The target was the bacterial toxin RelG.

Target sequence: MRAQGHPWKLEFRAGAQRALEGLAQRNPHIASKLIQKIQWLRKNVDSIRHEKLRGREEYSLHFGQYRVLYELDWTQQRIVIVRVGAHNAAYRG

Starting antibody Fv, numbered sequentially along each chain: VH: EVQLVESGAEVVKPGASVKMSCKASGYTLTNRYMHWIKQTPGQGLEWIGAINLGSGGTSYTQKFKVKATLTSDKSSSTAYMQLSSLTSEDSAVYFCARYYTSDDDYFWYWGQGTSVTVSS VL: DIVMTQSPASLTVSLGQRATISCRASKSSSGIVPFLPHWYQQRPGQPPKLLIYLAHNLASGVPARFNGSGSGTDFTLNIHPVEEEDAATYYCQHELNNLYTFGSGTKLEIK

All structures and binding effects described here, however plausible, were computed rather than measured.

For heavy-chain D105Q with light-chain N98L, the model expected binding to fall. In the parent, light-chain Asn98 in CDR-L3 hydrogen-bonded to target His6, Arg42 and the Pro7 backbone, while heavy-chain Asp105 only grazed target Gln36. Leucine's side chain cannot form hydrogen bonds, a possible cause, but the mutant could not be placed reliably on the target. The parent was kept.

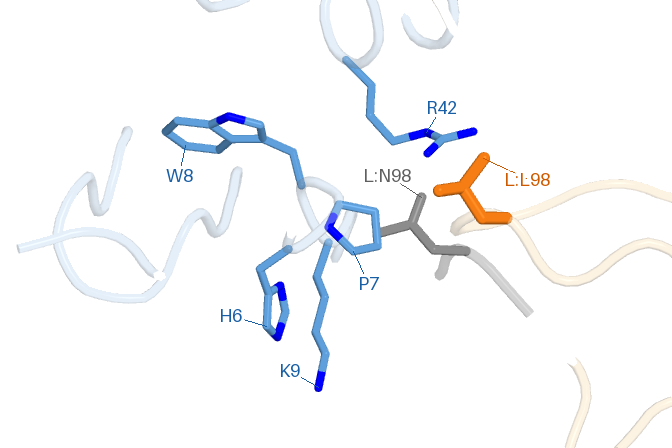
Light-chain N98L near target His6, Pro7 and Arg42, with the old side chain gray, the new one orange and target residues blue. In every panel, a dashed line is a polar contact in that particular model; the text counts only contacts that most of the models share.

What light-chain N97L/N98Q did to predicted binding was weaken it greatly. Light-chain Asn97 had rested against target Lys9 and hydrogen-bonded to the Leu10 backbone. Removing its amide while lengthening its neighbor may have disturbed the polar fit of CDR-L3, although the mutant's pose was too uncertain to tell. Both replacements were dropped.

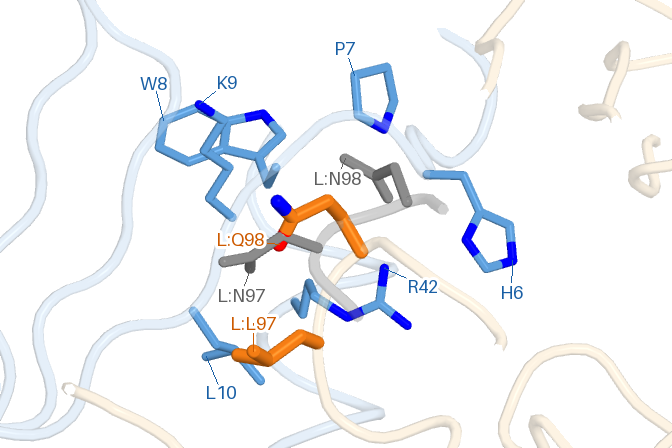
Light-chain N97L/N98Q beside target His6 through Leu10 and Arg42.

With light-chain S29R/L54D introduced, predicted affinity fell sharply. Light-chain Ser29 had bonded through its backbone to target Gln17, and light-chain Leu54 in CDR-L2 had lain against target Ile35 and Gln36. A carboxylate is a poor partner for isoleucine, but with no dependable pose, the bulky arginine could not be excluded as the cause. The parent stayed.

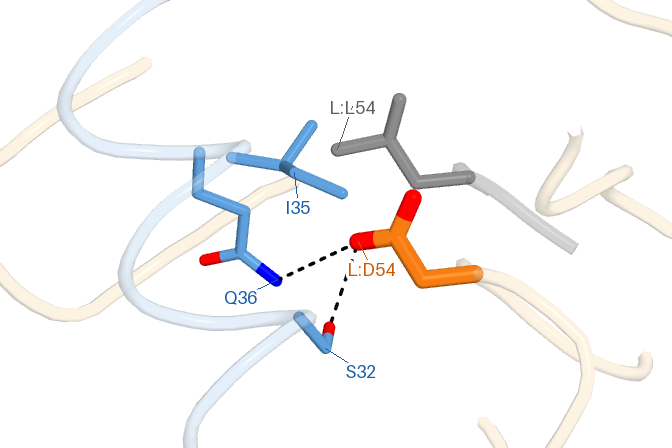
Light-chain L54D beside target Ser32, Ile35 and Gln36.

For heavy-chain N52S with light-chain N98D, the model expected weaker binding. Heavy-chain Asn52 in CDR-H2 had hydrogen-bonded to the target Gln4 backbone, which a shorter serine might not reach. Aspartate at light-chain 98 kept asparagine's shape but exchanged its hydrogen-bond donor for a negative charge. No trustworthy pose emerged to show their effects, and the pair was discarded.

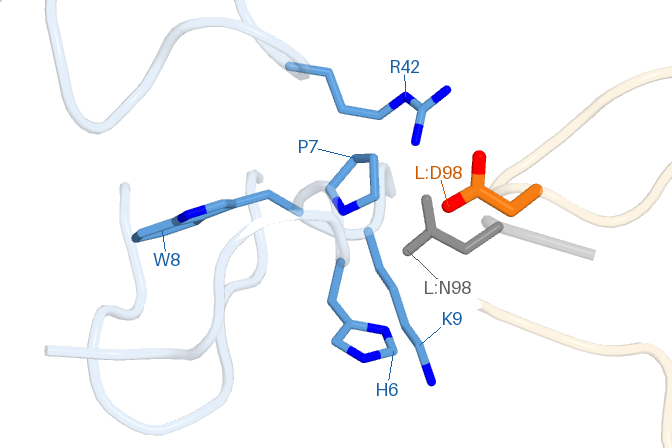
Light-chain N98D near target His6, Pro7 and Arg42.

Heavy-chain R32M/S59G left predicted binding about as it was. Heavy-chain Arg32 had hydrogen-bonded to target Asn44, whereas methionine found no lasting partner. Heavy-chain Ser59 had bonded to the target Gly5 backbone and leaned on His6, and glycine merely brushed them. These interactions apparently contributed little, and the parent was retained.

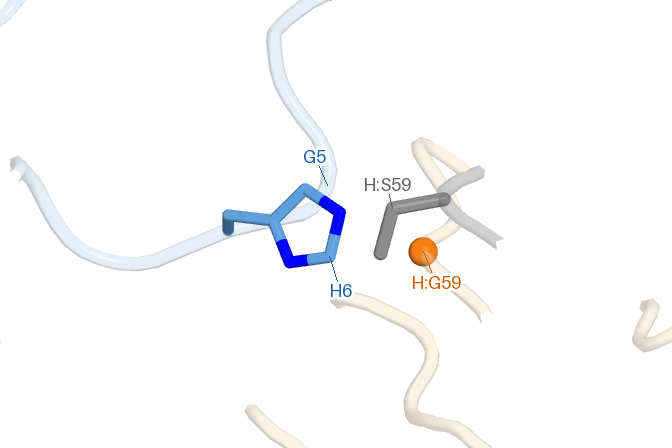
Heavy-chain S59G beside target Gly5 and His6.

With light-chain G31W/Y53E introduced, computed affinity dropped steeply. The backbone of light-chain Gly31 in CDR-L1 had bonded to target Gln17 and the Phe12 backbone, so close an approach that tryptophan may not have fitted. Light-chain Tyr53, in the framework, had only skimmed target Gln36. The mutant lacked a credible pose and was set aside.

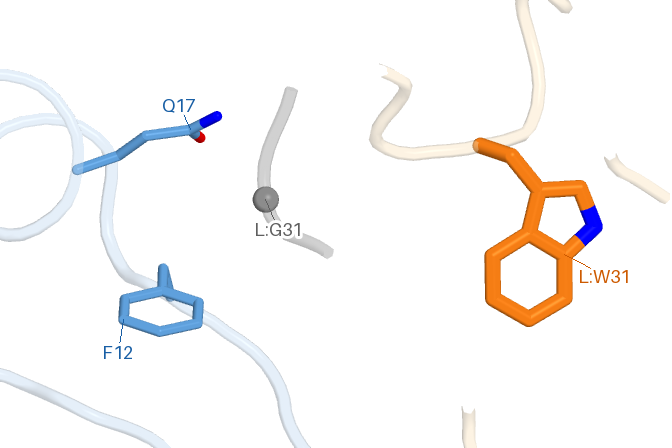
Light-chain G31W near target Phe12 and Gln17, with the mutant overlaid on the parent's pose.

For heavy-chain D103E with light-chain I32Y, the model expected binding to rise. Glutamate at heavy-chain 103 in CDR-H3 preserved the salt bridge to target Lys37 and added contact with Trp40. Light-chain Tyr32, like the isoleucine, only grazed target Phe12 and Gln17. Elsewhere, light-chain Asn57 gained a hydrogen bond to target Lys33, while light-chain Gly31 lost its bond to target Phe12. Neither replacement could be credited alone, and the mutant became the parent.

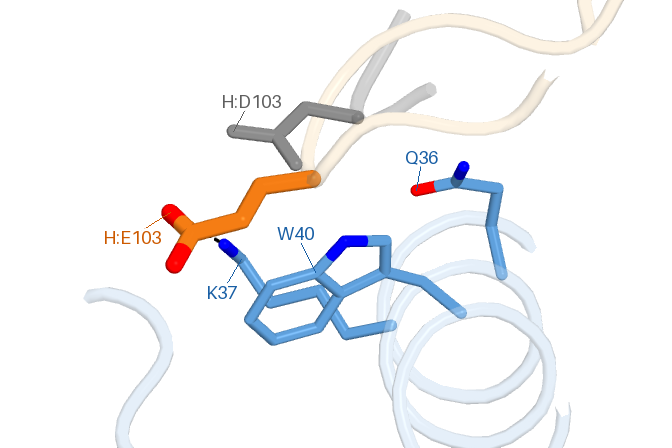
Heavy-chain D103E among target Gln36, Lys37 and Trp40.

Heavy-chain G57Y/E103D weakened predicted binding. Tyrosine at heavy-chain 57 covered target Gly5, His6 and Pro7, where glycine had made little contact, but heavy-chain Tyr33 lost its hold on target Gly5 and His6. One ring may simply have displaced another. The restored heavy-chain Asp103 touched both target Lys37 and Trp40, so neither contact required glutamate. The parent was kept.

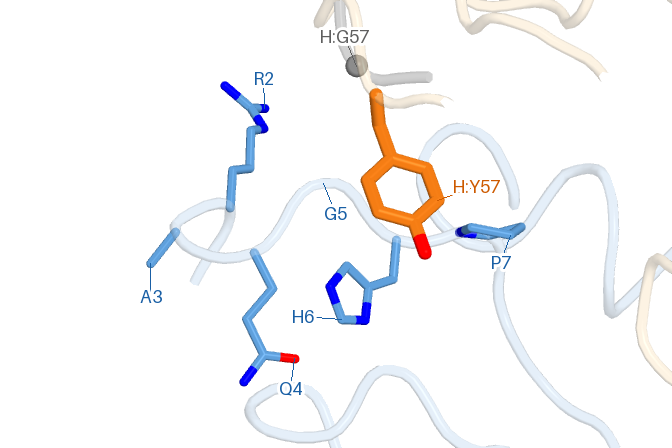
Heavy-chain G57Y along target Arg2 through Pro7.

With heavy-chain S55R/G56E introduced, predicted affinity fell. Heavy-chain Ser55 had lightly touched target Ala3 and Gln4, whereas arginine brought a positive charge near target Arg2, probably causing repulsion. Heavy-chain Glu56, like the glycine, had no stable partner, and heavy-chain Ser59 let go of target Gly5. Neither replacement was carried forward.

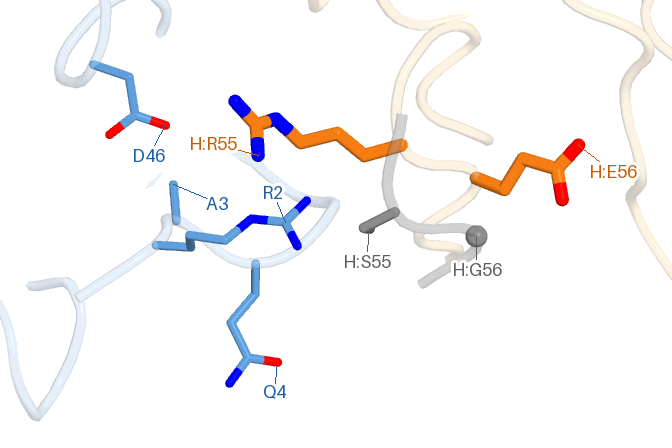
Heavy-chain S55R/G56E near target Arg2, Ala3, Gln4 and Asp46.

For heavy-chain G57S with light-chain N97T, the model expected a large fall in binding. Heavy-chain 57 remained marginal to the interface. Threonine at light-chain 97 lost asparagine's close fit against target Lys9 and Leu10 and its hydrogen bond to the Leu10 backbone, perhaps because the branched side chain reached less far. Heavy-chain Tyr33 and Ser59 also lost bonds to the target's N-terminal segment. The parent stayed.

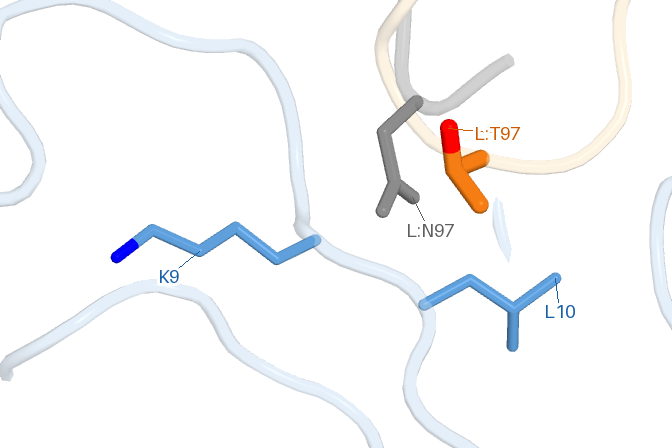
Light-chain N97T beside target Lys9 and Leu10.

What heavy-chain S102L with light-chain L36V did to predicted binding was weaken it severely. Heavy-chain Ser102 had bonded through its backbone to target Gln36, whereas leucine just brushed Gln36 and Trp40, suggesting that CDR-H3 had moved. Light-chain Val36 still met target Ile35, as leucine had. Heavy-chain Tyr33 and Ser59 again lost hydrogen bonds, and the mutant was dropped.

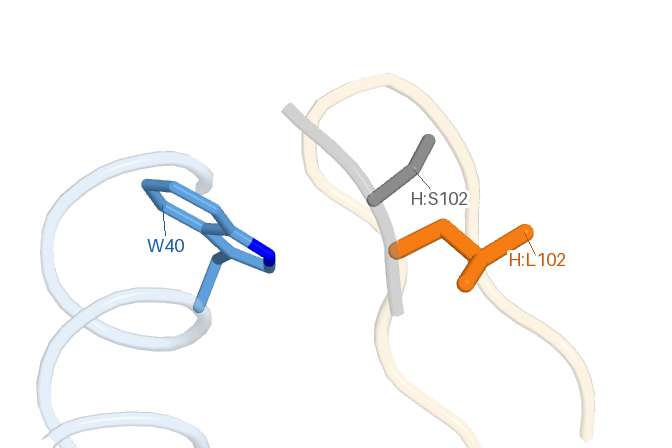
Heavy-chain S102L near target Trp40.

With heavy-chain Y99E and light-chain N98D introduced, predicted affinity rose. Light-chain Asp98 gave up asparagine's hydrogen bonds to target His6 and Pro7, but lay against Pro7 and formed a salt bridge with Arg42. Heavy-chain Tyr99 had leaned on target Lys43, while glutamate had no consistent contact. The pose shifted, and the backbone of heavy-chain Ser102 now bonded to target Lys43. Added negative charge plausibly suited this basic patch, though N98D had fared worse alongside heavy-chain N52S in an earlier parent, so context seemed to matter. This mutant became the parent.

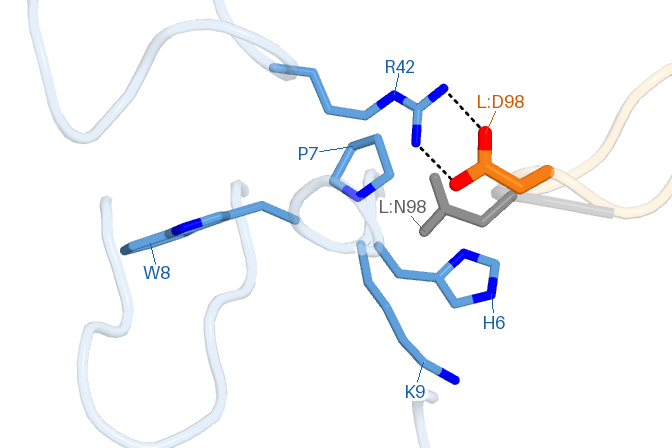
Light-chain N98D with target His6 through Lys9 and Arg42.

For heavy-chain D104T with light-chain P34H, the model expected binding to fall a long way. Heavy-chain Asp104 had hydrogen-bonded to target Gln36, but threonine only skimmed target Lys43. Light-chain Pro34 had nestled against target Phe12 and Glu21, while histidine met Phe12 and Ile35. The backbone bond between light-chain Tyr32 and target Phe12 disappeared, suggesting that proline had helped shape CDR-L1. Both replacements were discarded.

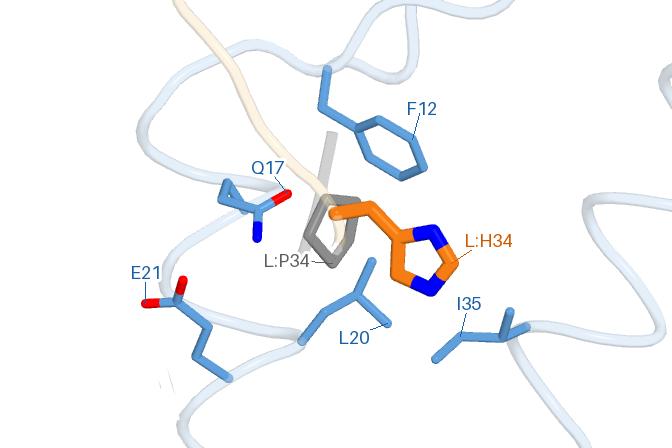
Light-chain P34H among target Phe12, Gln17, Leu20, Glu21 and Ile35.

Heavy-chain S102D with light-chain H56F strengthened predicted binding. Heavy-chain Asp102 kept the backbone bond to target Lys43, and light-chain Phe56 sat against target Ala24, Gln25 and Pro28, just as histidine had. Light-chain Tyr32 gained contact with target Glu11. These contacts explained little, but a less polar ring may have suited the alanine and proline, and another acid the nearby lysine. The mutant became the parent.

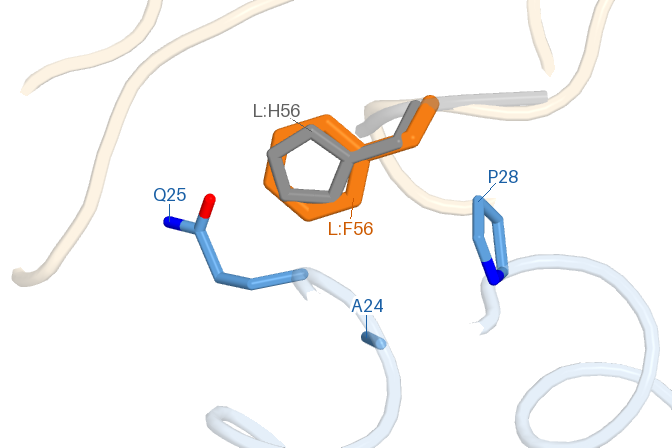
Light-chain H56F against target Ala24, Gln25 and Pro28.

With heavy-chain D102P and light-chain F56H introduced, computed affinity fell. Both positions kept their contacts, but light-chain Tyr32 lost target Glu11. The result fitted a preference for light-chain Phe56, heavy-chain Asp102 or both, without separating them. The parent was retained.

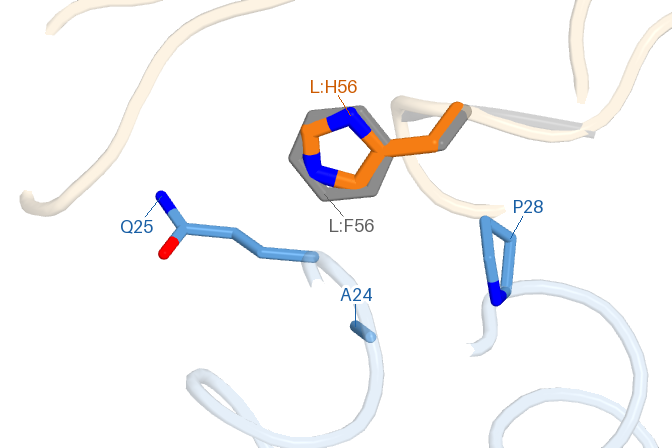
Light-chain F56H against target Ala24, Gln25 and Pro28.

For light-chain F56Y/N57Y, the model expected much weaker binding. Light-chain Tyr56 only grazed target Gln25, losing phenylalanine's seat on Ala24 and Pro28. Light-chain Tyr57 still touched target Pro28 but lacked asparagine's hydrogen bonds to the Pro28 and His29 backbone. CDR-L1 also lost backbone bonds to target Phe12 and Gln17, so the larger side chains may have pushed the light chain out of position. The parent stayed.

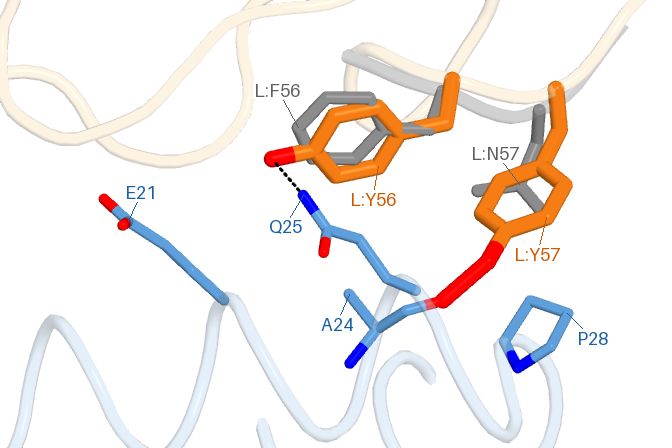
Light-chain F56Y/N57Y near target Glu21, Ala24, Gln25 and Pro28, with the parent overlaid on the mutant's pose.

Heavy-chain N52W/D104N left predicted binding essentially unchanged. Heavy-chain Asn52 no longer had a regular partner, whereas tryptophan bonded to the target Gln4 backbone and covered Gly5. Heavy-chain Asn104 traded aspartate's hydrogen bond to target Gln36 for a backbone bond to Lys43. Losses elsewhere, including the contact between heavy-chain Glu103 and target Gln39, may have offset the gains. The parent was kept.

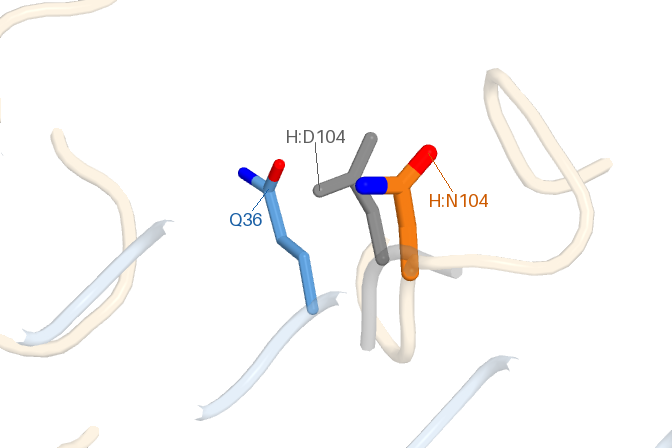
Heavy-chain D104N near target Gln36.

The best design overall carried heavy-chain Y99E/S102D/D103E and light-chain I32Y/H56F/N98D. Its interface was modelled with confidence, and its predicted binding was far better than that of the starting antibody.

Final sequence: VH: EVQLVESGAEVVKPGASVKMSCKASGYTLTNRYMHWIKQTPGQGLEWIGAINLGSGGTSYTQKFKVKATLTSDKSSSTAYMQLSSLTSEDSAVYFCAREYTDEDDYFWYWGQGTSVTVSS VL: DIVMTQSPASLTVSLGQRATISCRASKSSSGYVPFLPHWYQQRPGQPPKLLIYLAFNLASGVPARFNGSGSGTDFTLNIHPVEEEDAATYYCQHELNDLYTFGSGTKLEIK

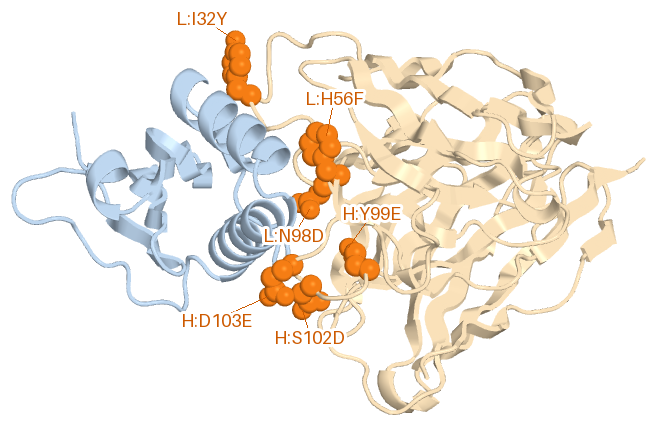
The final complex, with the target pale blue, the binder pale orange and side chains that differ from the start shown as orange spheres.

The predictions favored a binder that engaged RelG mainly through the light chain and CDR-H3. Target Arg42 was best met by acids, light-chain Glu95 and Asp98, next to light-chain Asn97, whose amide suited the target Leu10 backbone. Acidic heavy-chain 102 to 104 lay along target Gln36, Gln39, Trp40 and Lys43, although they worked through hydrogen bonds and close contact rather than salt bridges, and position 104 tolerated asparagine in one pairing.

Light-chain 32 to 35 supplied backbone bonds to target Phe12, Gln17 and Glu21, with Val33 and Pro34 providing nonpolar cover for target Phe12. On the target helices, the favored light-chain residues were Leu36 against Ala24, Leu54 against Ser32 and Ile35, Phe56 over Ala24 and Pro28, and Asn57 bonding to the Pro28 and His29 backbone. Since replacements came in pairs, these preferences remained inferences. The predictions argued against extra bulk at light-chain 31, 34 and 57, charge at light-chain 54, loss of light-chain Asn97, and positive charge near target Arg2. None of the mutants that altered CDR-H2, facing the target's N-terminal segment, improved predicted binding.